Researcher: The target is a DUF2383 domain-containing protein from Inconstantimicrobium porci.

Target sequence: MIVLVEVDKDIKNLNKYLEGIYMAINTFEHYVSMAKEEKNLSLLKDIELQFKSSAVDIINRIIDLGGKSKDEASLIGKVSETFINIKDKIMVQNDDQLLTEAYKYIETGLKMGNKFLNENELTTKSREIVVQDLKKQNALLDTFPSKIPLKK

Starting minibinder: DEAERLLRKLMRLAEDFSSSSDDDDIEEIARSFRSQLAKHPDDKHDIIDALFRALVRLANKPNDNDDASDETRRRRRRLLRAIRRALRFLIRRA

Folding the sequences together gives this model.
Amino acid sequence: MIVLVEVDKDIKNLNKYLEGIYMAINTFEHYVSMAKEEKNLSLLKDIELQFKSSAVDIINRIIDLGGKSKDEASLIGKVSETFINIKDKIMVQNDDQLLTEAYKYIETGLKMGNKFLNENELTTKSREIVVQDLKKQNALLDTFPSKIPLKK
Amino acid sequence: DEAERLLRKLMRLAEDFSSSSDDDDIEEIARSFRSQLAKHPDDKHDIIDALFRALVRLANKPNDNDDASDETRRRRRRLLRAIRRALRFLIRRA
């Protein structure tokens, strides 16, 4: 009884987190379409790949949670389908502005992810997965060539 | 090479599932997955994107699990497991 309630809440909250990852994937797909220099395109594609990896980790956890009982097996198909299409394009004039927008997006995503952890209950294993995912997202900030235009 | 072998294995699994009349939704997803992979045969990022979108679609099927046969649920789980394994392998190599 208590385990079943905990699993249902866990899946619901993991789907909230997953929706944020889907938004990031769609946003970076848009950034990739705007990049003009090969080095920046490669960077943005690698960042998008990391967000796809994050989504796979969350989806895998949801599927594992959903397979624990027949009643809970009906939840296997409850991975969110909110793969949001971004209709409004961000207007940037060059790749430096594009990378600045991408950097700020990741920073905002980290703040929202930490808020998510504080506001939502997760099982110990699910919380660990999200915490590790946020650490990987934070490490993405170090892959940018310069945070401040004053570098040179 | 290795990515091509994995894709061919996934295609065979999808064809095995699509040869059944137990669940037209699973068959449709398998055909869509195969179609997407055919569009993106050579670029690792495109291959991973196709597999990722297939995973999302397959995981997000409308919740008819109570009506689905045990065989259909087992085939769906096998396909999901294969896609998850392939994605894990390919992402590490990208």

Modeller: Every structure and every effect on binding described here comes from computation, not experiment.

Researcher: Binder L55, in helix 3, packs against target I59. Would L55Q be predicted to mature affinity?

Modeller: No, it erodes predicted affinity, and the variant has no reliable pose. A polar amide is probably a poor partner for isoleucine's hydrocarbon side chain.

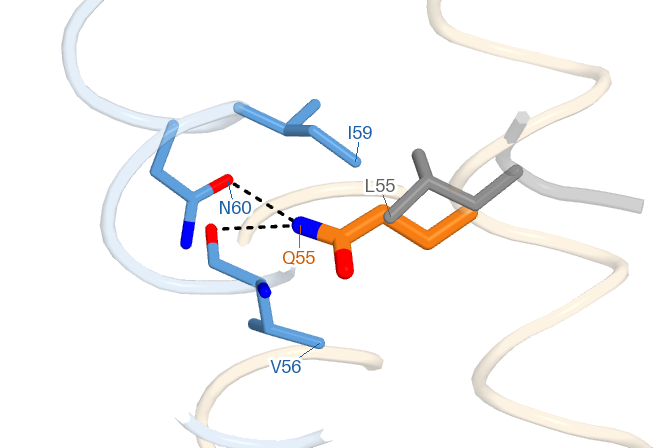
L55Q near target V56, I59 and N60, with the old side chain gray, the new one orange and target residues blue. Each close-up shows one of several predicted models, with close polar atoms joined by dashes; the text counts only contacts that most of the models share.

Researcher: The binder's loop residue D43 grazes target K45, and its F52, in helix 3, lies against target Y22, I25, K52, A55 and F83. Is modelled binding preserved with D43W and F52W?

Modeller: No, it's greatly reduced, with no dependable placement. Tryptophan may be too large for the phenylalanine's site, but either substitution could be responsible.

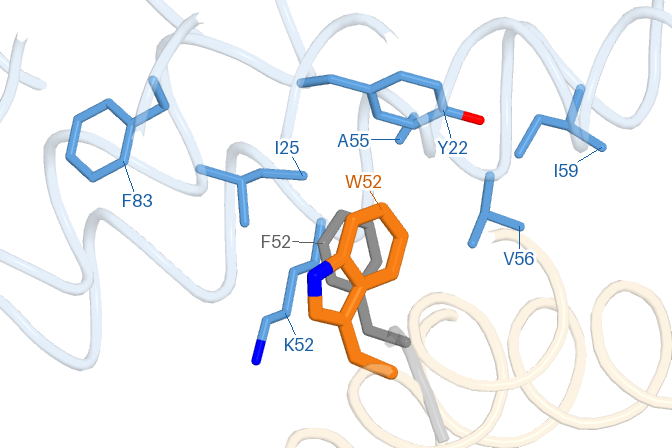
F52W with target Y22, I25, K52, A55 and F83.

Researcher: L55I alters the binder's contact with target I59, and A94L replaces a terminal alanine that just reaches target L49. Does predicted binding go down?

Modeller: No, it stays about level, so the template is unchanged. In a shifted pose, I55 meets target V56 and L94 packs against target L49. Binder R77 gains a hydrogen bond to the target's G67 backbone, but binder R84 loses its salt bridge to target D64. Gains and losses may cancel.

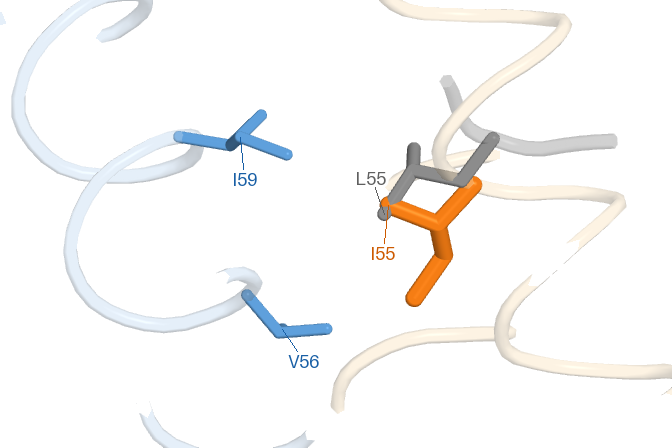
L55I beside target V56 and I59.

Researcher: Binder R53, in helix 3, rests on target F83, and A94 brushes target L49. Is R53V with A94F a predicted gain in affinity?

Modeller: No, it's essentially unchanged, and neither is kept. F94 packs against target L49, while V53 has no lasting contact. As the pose moves, binder L87 reaches target V56 and binder V56 leaves target Y22. This looks like one set of hydrophobic contacts traded for another.

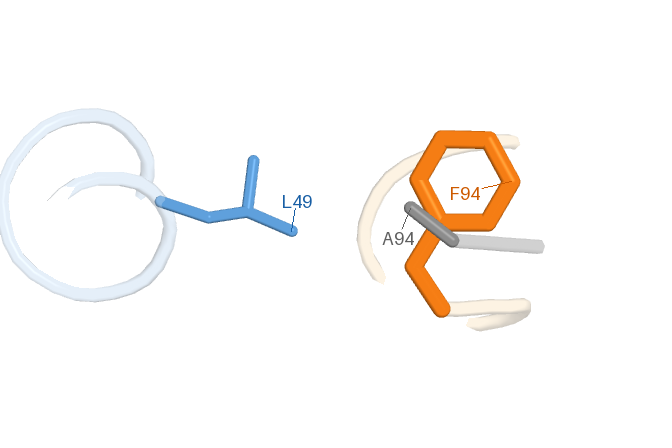
A94F next to target L49.

Researcher: Binder R84, in helix 4, hydrogen-bonds to target N60 and forms a salt bridge with target D64. Is R84F, combined with L55E at the contact with target I59, predicted to bind worse than the template?

Modeller: Yes, worse, and the pose is uncertain. Phenylalanine cannot make arginine's polar interactions, and glutamate brings charge to a hydrophobic contact. Either could explain it.

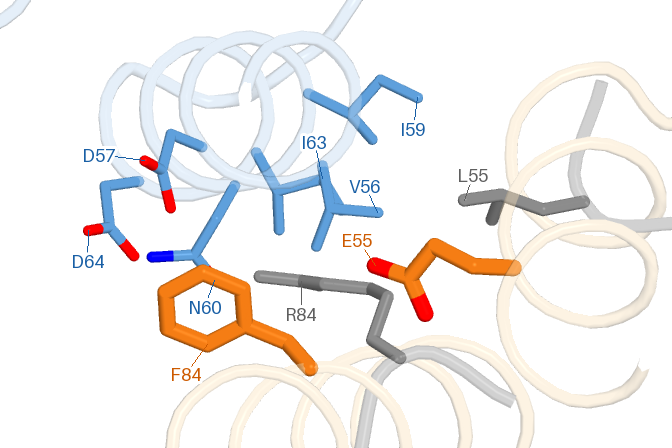
R84F and L55E with target V56, I59, N60 and D64.

Researcher: Would L55R alone, replacing the leucine against target I59, count as affinity-maturing in the model?

Modeller: No, predicted affinity falls sharply, and no trustworthy pose emerges. Arginine's charged tip probably resists being buried against isoleucine.

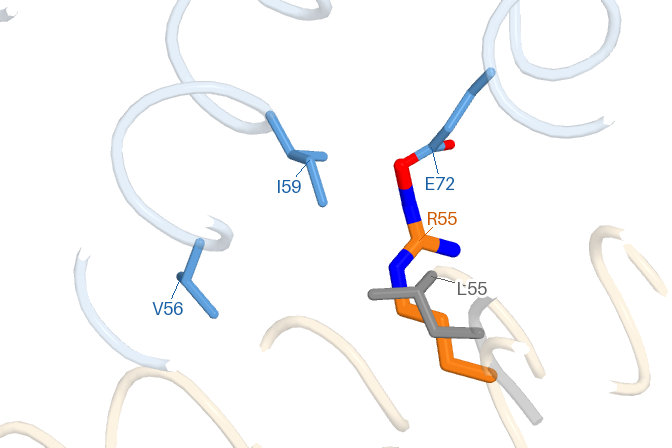
L55R near target V56, I59 and E72.

Researcher: In helix 3, binder D49 forms a salt bridge with target K52, and R53 touches target F83. Is predicted binding preserved with D49Y and R53Q?

Modeller: No, it's much reduced, without a convincing pose. An earlier variant tolerates losing R53, so I suspect the missing salt bridge, although this pair doesn't isolate it.

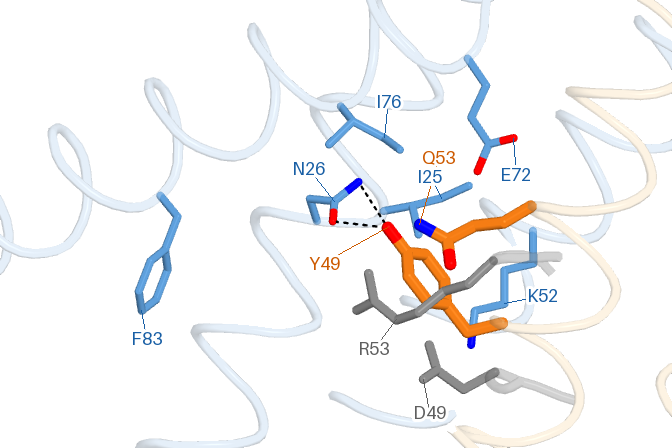
D49Y and R53Q with target K52, E72 and F83.

Researcher: D49H and R84H replace the binder's partners for target K52 and for target N60 and D64. Does modelled binding drop?

Modeller: Yes, steeply, and the binder can't be placed reliably. Histidine is mostly neutral, so it probably replaces neither salt bridge. Their separate costs are unknown.

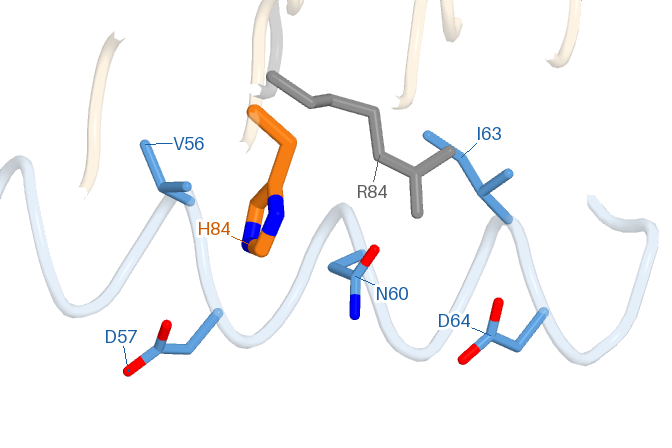
R84H near target N60 and D64.

Researcher: Binder F52 covers the target patch around Y22, I25 and A55. Is F52N expected to gain affinity?

Modeller: No, predicted affinity is about the same, and the template stays. N52 only skims target V56 and I59. The binder shifts, its H45 hydrogen-bonding to target K52 and its L55 reaching target I63, while its I48 and V56 lose packing. The rearrangement may compensate for the missing ring.

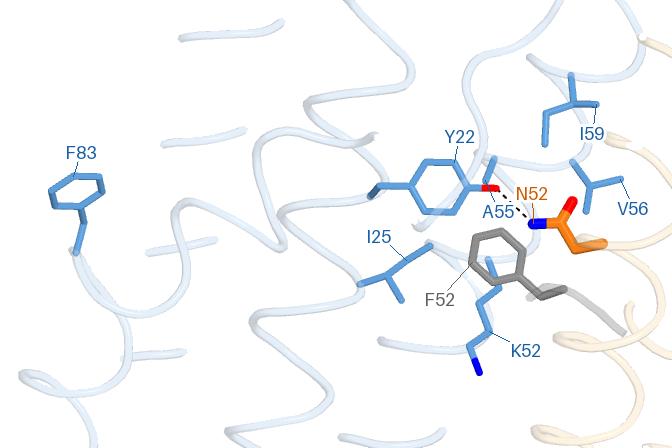
F52N with target Y22, I25, A55, V56 and I59.

Researcher: D49E lengthens the binder's partner for target K52, and L55I reshapes the side chain against target I59. Is this variant computed to be worse than the template?

Modeller: Yes, far worse, with no well-defined pose. L55I is tolerated alongside A94L, which casts suspicion on D49E without proving it. The salt bridge may depend on length as well as charge.

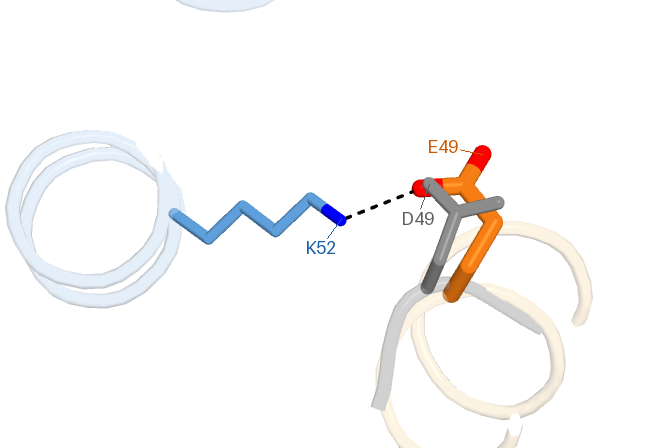
D49E beside target K52.

Researcher: Binder A59, in helix 3, lightly touches target I59, I76 and G77. Would A59G mature predicted affinity?

Modeller: Yes, it improves, and this variant becomes the template. The pose shifts, and G59 hydrogen-bonds through its backbone to target S69, including a backbone-to-backbone bond. Binder N60 also bonds to the S69 backbone, and binder V56 and N60 pack against target D71. Removing the methyl group probably lets the helix approach this target loop more closely.

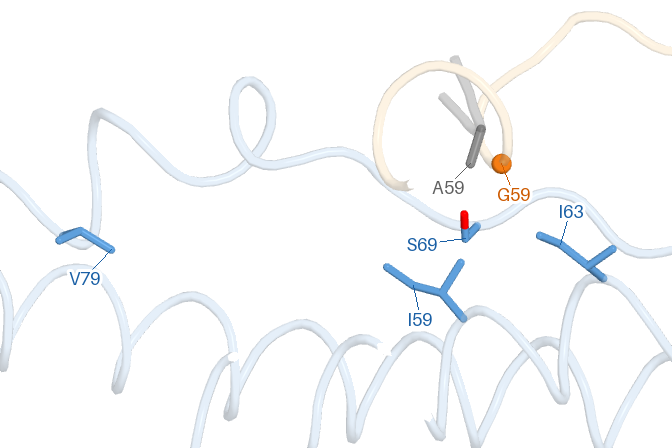
A59G with target I59, I63, S69 and V79.

Researcher: On this template, binder I91 in helix 4 packs against target S53. Is modelled binding preserved with I91N?

Modeller: No, it's greatly reduced. N91 touches target L49 and hydrogen-bonds to target Q50, but binder R84 loses both its hydrogen bond to target N60 and its salt bridge to target D64. The short side chain may favor a helix position that costs those interactions.

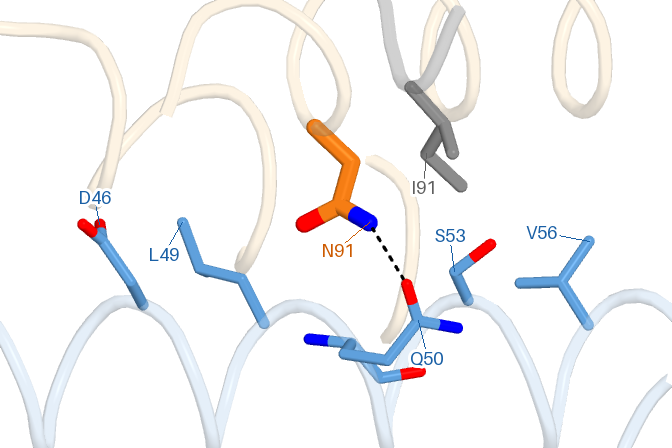
I91N with target L49, Q50 and S53.

Researcher: Binder L55 now lies against both V56 and I59 of the target. With G59 present, does L55R lower predicted binding?

Modeller: Yes, by a lot, and the pose is again unreliable. The added loop contacts apparently can't offset a charge facing these hydrophobic residues.

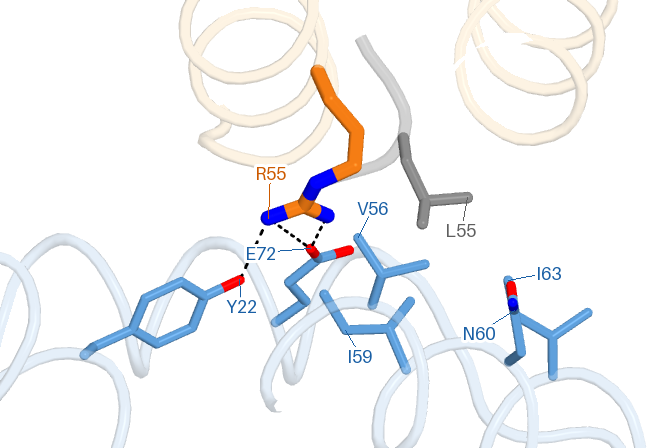
L55R with target V56, I59 and E72.

Researcher: Is L55K, at that same contact with target V56 and I59, a predicted gain-of-affinity substitution?

Modeller: No, it reduces predicted affinity severely, leaving no credible pose. Lysine is slimmer than arginine, but its charge probably carries a similar burial cost.

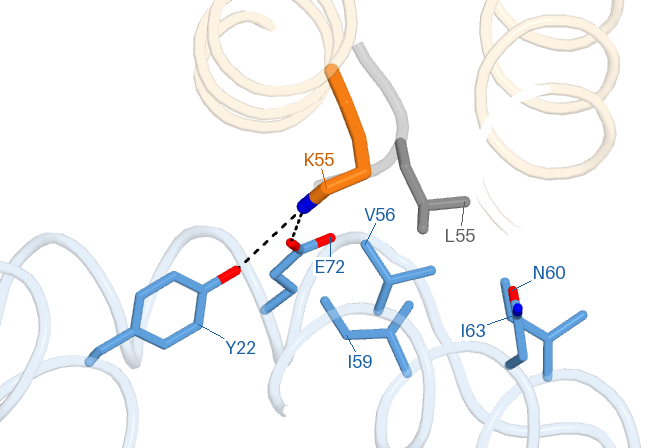
L55K with target V56, I59 and E72.

Researcher: Binder H45, in helix 3, packs against target K45 and L49 and hydrogen-bonds to target D46, while I91 rests on target S53. Is H45F with I91R predicted to be worse than the template?

Modeller: No, it's better, and both substitutions join G59 in the template. F45 gives up the hydrogen bond but packs against target K45, E48 and L49. R91 keeps the packing on target S53, hydrogen-bonds to it and forms a salt bridge with target D57, despite the like charge of target K136 nearby. The ring may suit the nonpolar parts of its neighbors, and arginine has the reach that asparagine lacks, but neither substitution can be credited alone.

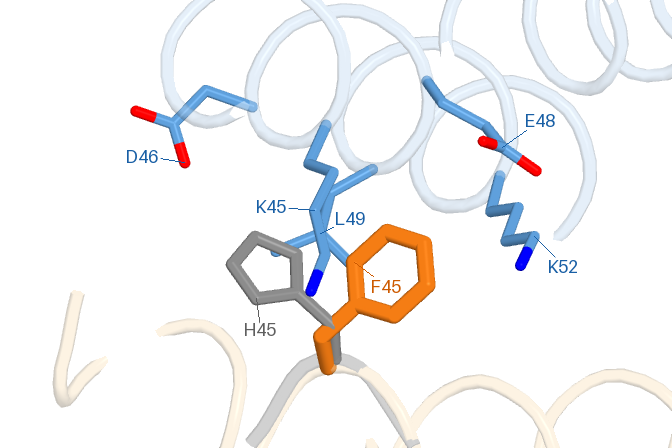
H45F with target K45, D46, E48 and L49.

Researcher: Would L55F, replacing the leucine against target V56 and I59, mature affinity in the predictions?

Modeller: No, it erodes it heavily. F55 keeps both contacts and adds target N60, and binder R84 gains a salt bridge to target D57. However, binder V56 loses its packing against target Y22 and D71. The larger ring may push that part of the helix away, so hydrophobicity alone seems insufficient.

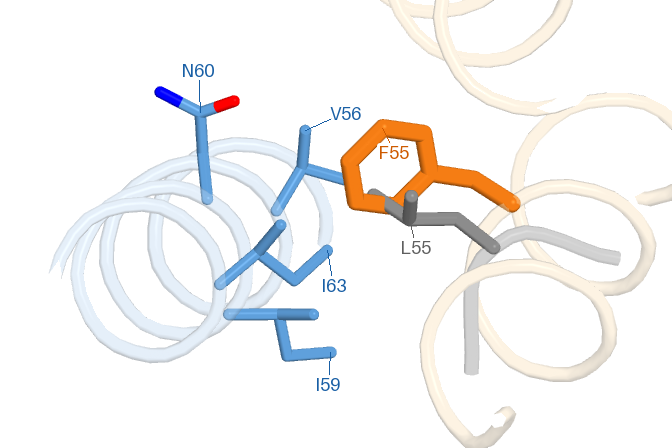
L55F with target V56, I59 and N60.

Researcher: Binder N63, in a loop, has no persistent target contact. Is predicted binding preserved when N63F accompanies L55F at the contact with target V56 and I59?

Modeller: No, it's far below the template's. F63 finds no stable partner, and F55 packs as it does alone. The pose shifts, binder V56 again loses target Y22 and D71, and G59 loses its backbone-to-backbone bond with target S69. L55F is probably enough to explain the decline.

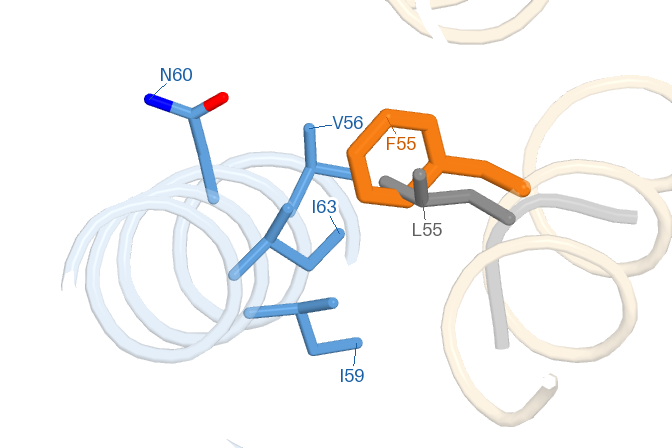
L55F, in the variant with N63F, near target V56, I59 and N60.

Researcher: Which design comes out best overall?

Modeller: The one carrying H45F, A59G and I91R. It has a confidently modelled interface and is predicted to bind far better than the starting design.

Final sequence: DEAERLLRKLMRLAEDFSSSSDDDDIEEIARSFRSQLAKHPDDKFDIIDALFRALVRLGNKPNDNDDASDETRRRRRRLLRAIRRALRFLRRRA

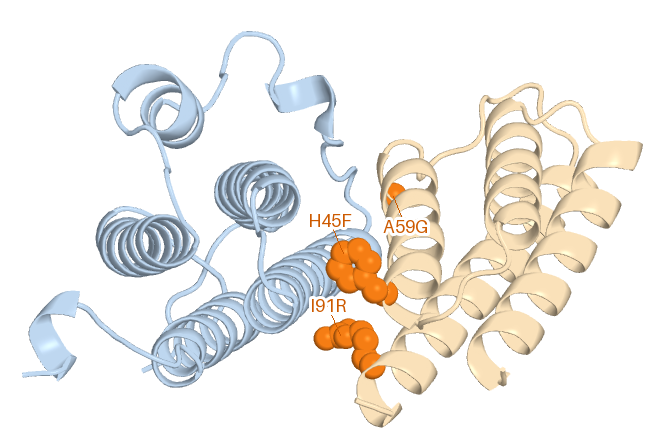
The final complex, with the target pale blue, the binder pale orange and the side chains that differ from the start as orange spheres.

Researcher: What does this target want from a binder?

Modeller: The predictions favor a hydrophobic center with well-placed polar contacts around it. Binder position 55 suits leucine against target V56 and I59. Isoleucine is tolerated in one pairing, but glutamine, charged residues and phenylalanine are best avoided. Glycine at binder position 59 allows backbone bonds to the target's S69 loop, supported by binder N60, with binder V56 packing against target Y22 and D71.

They also favor keeping binder D49 opposite target K52, and binder R84 opposite target N60 and D64. Every variant replacing either fares worse, though each carries a second substitution. Binder F45 against target K45, E48 and L49 and binder R91 reaching target S53 and D57 are favored together, whereas asparagine at 91 is disfavored.

Binder F52 packs broadly but can give way to asparagine with little predicted change in the starting design, and variants with larger hydrophobic residues at 94 bring no net gain. Added contacts seem to help only when the existing packing and polar bonds survive.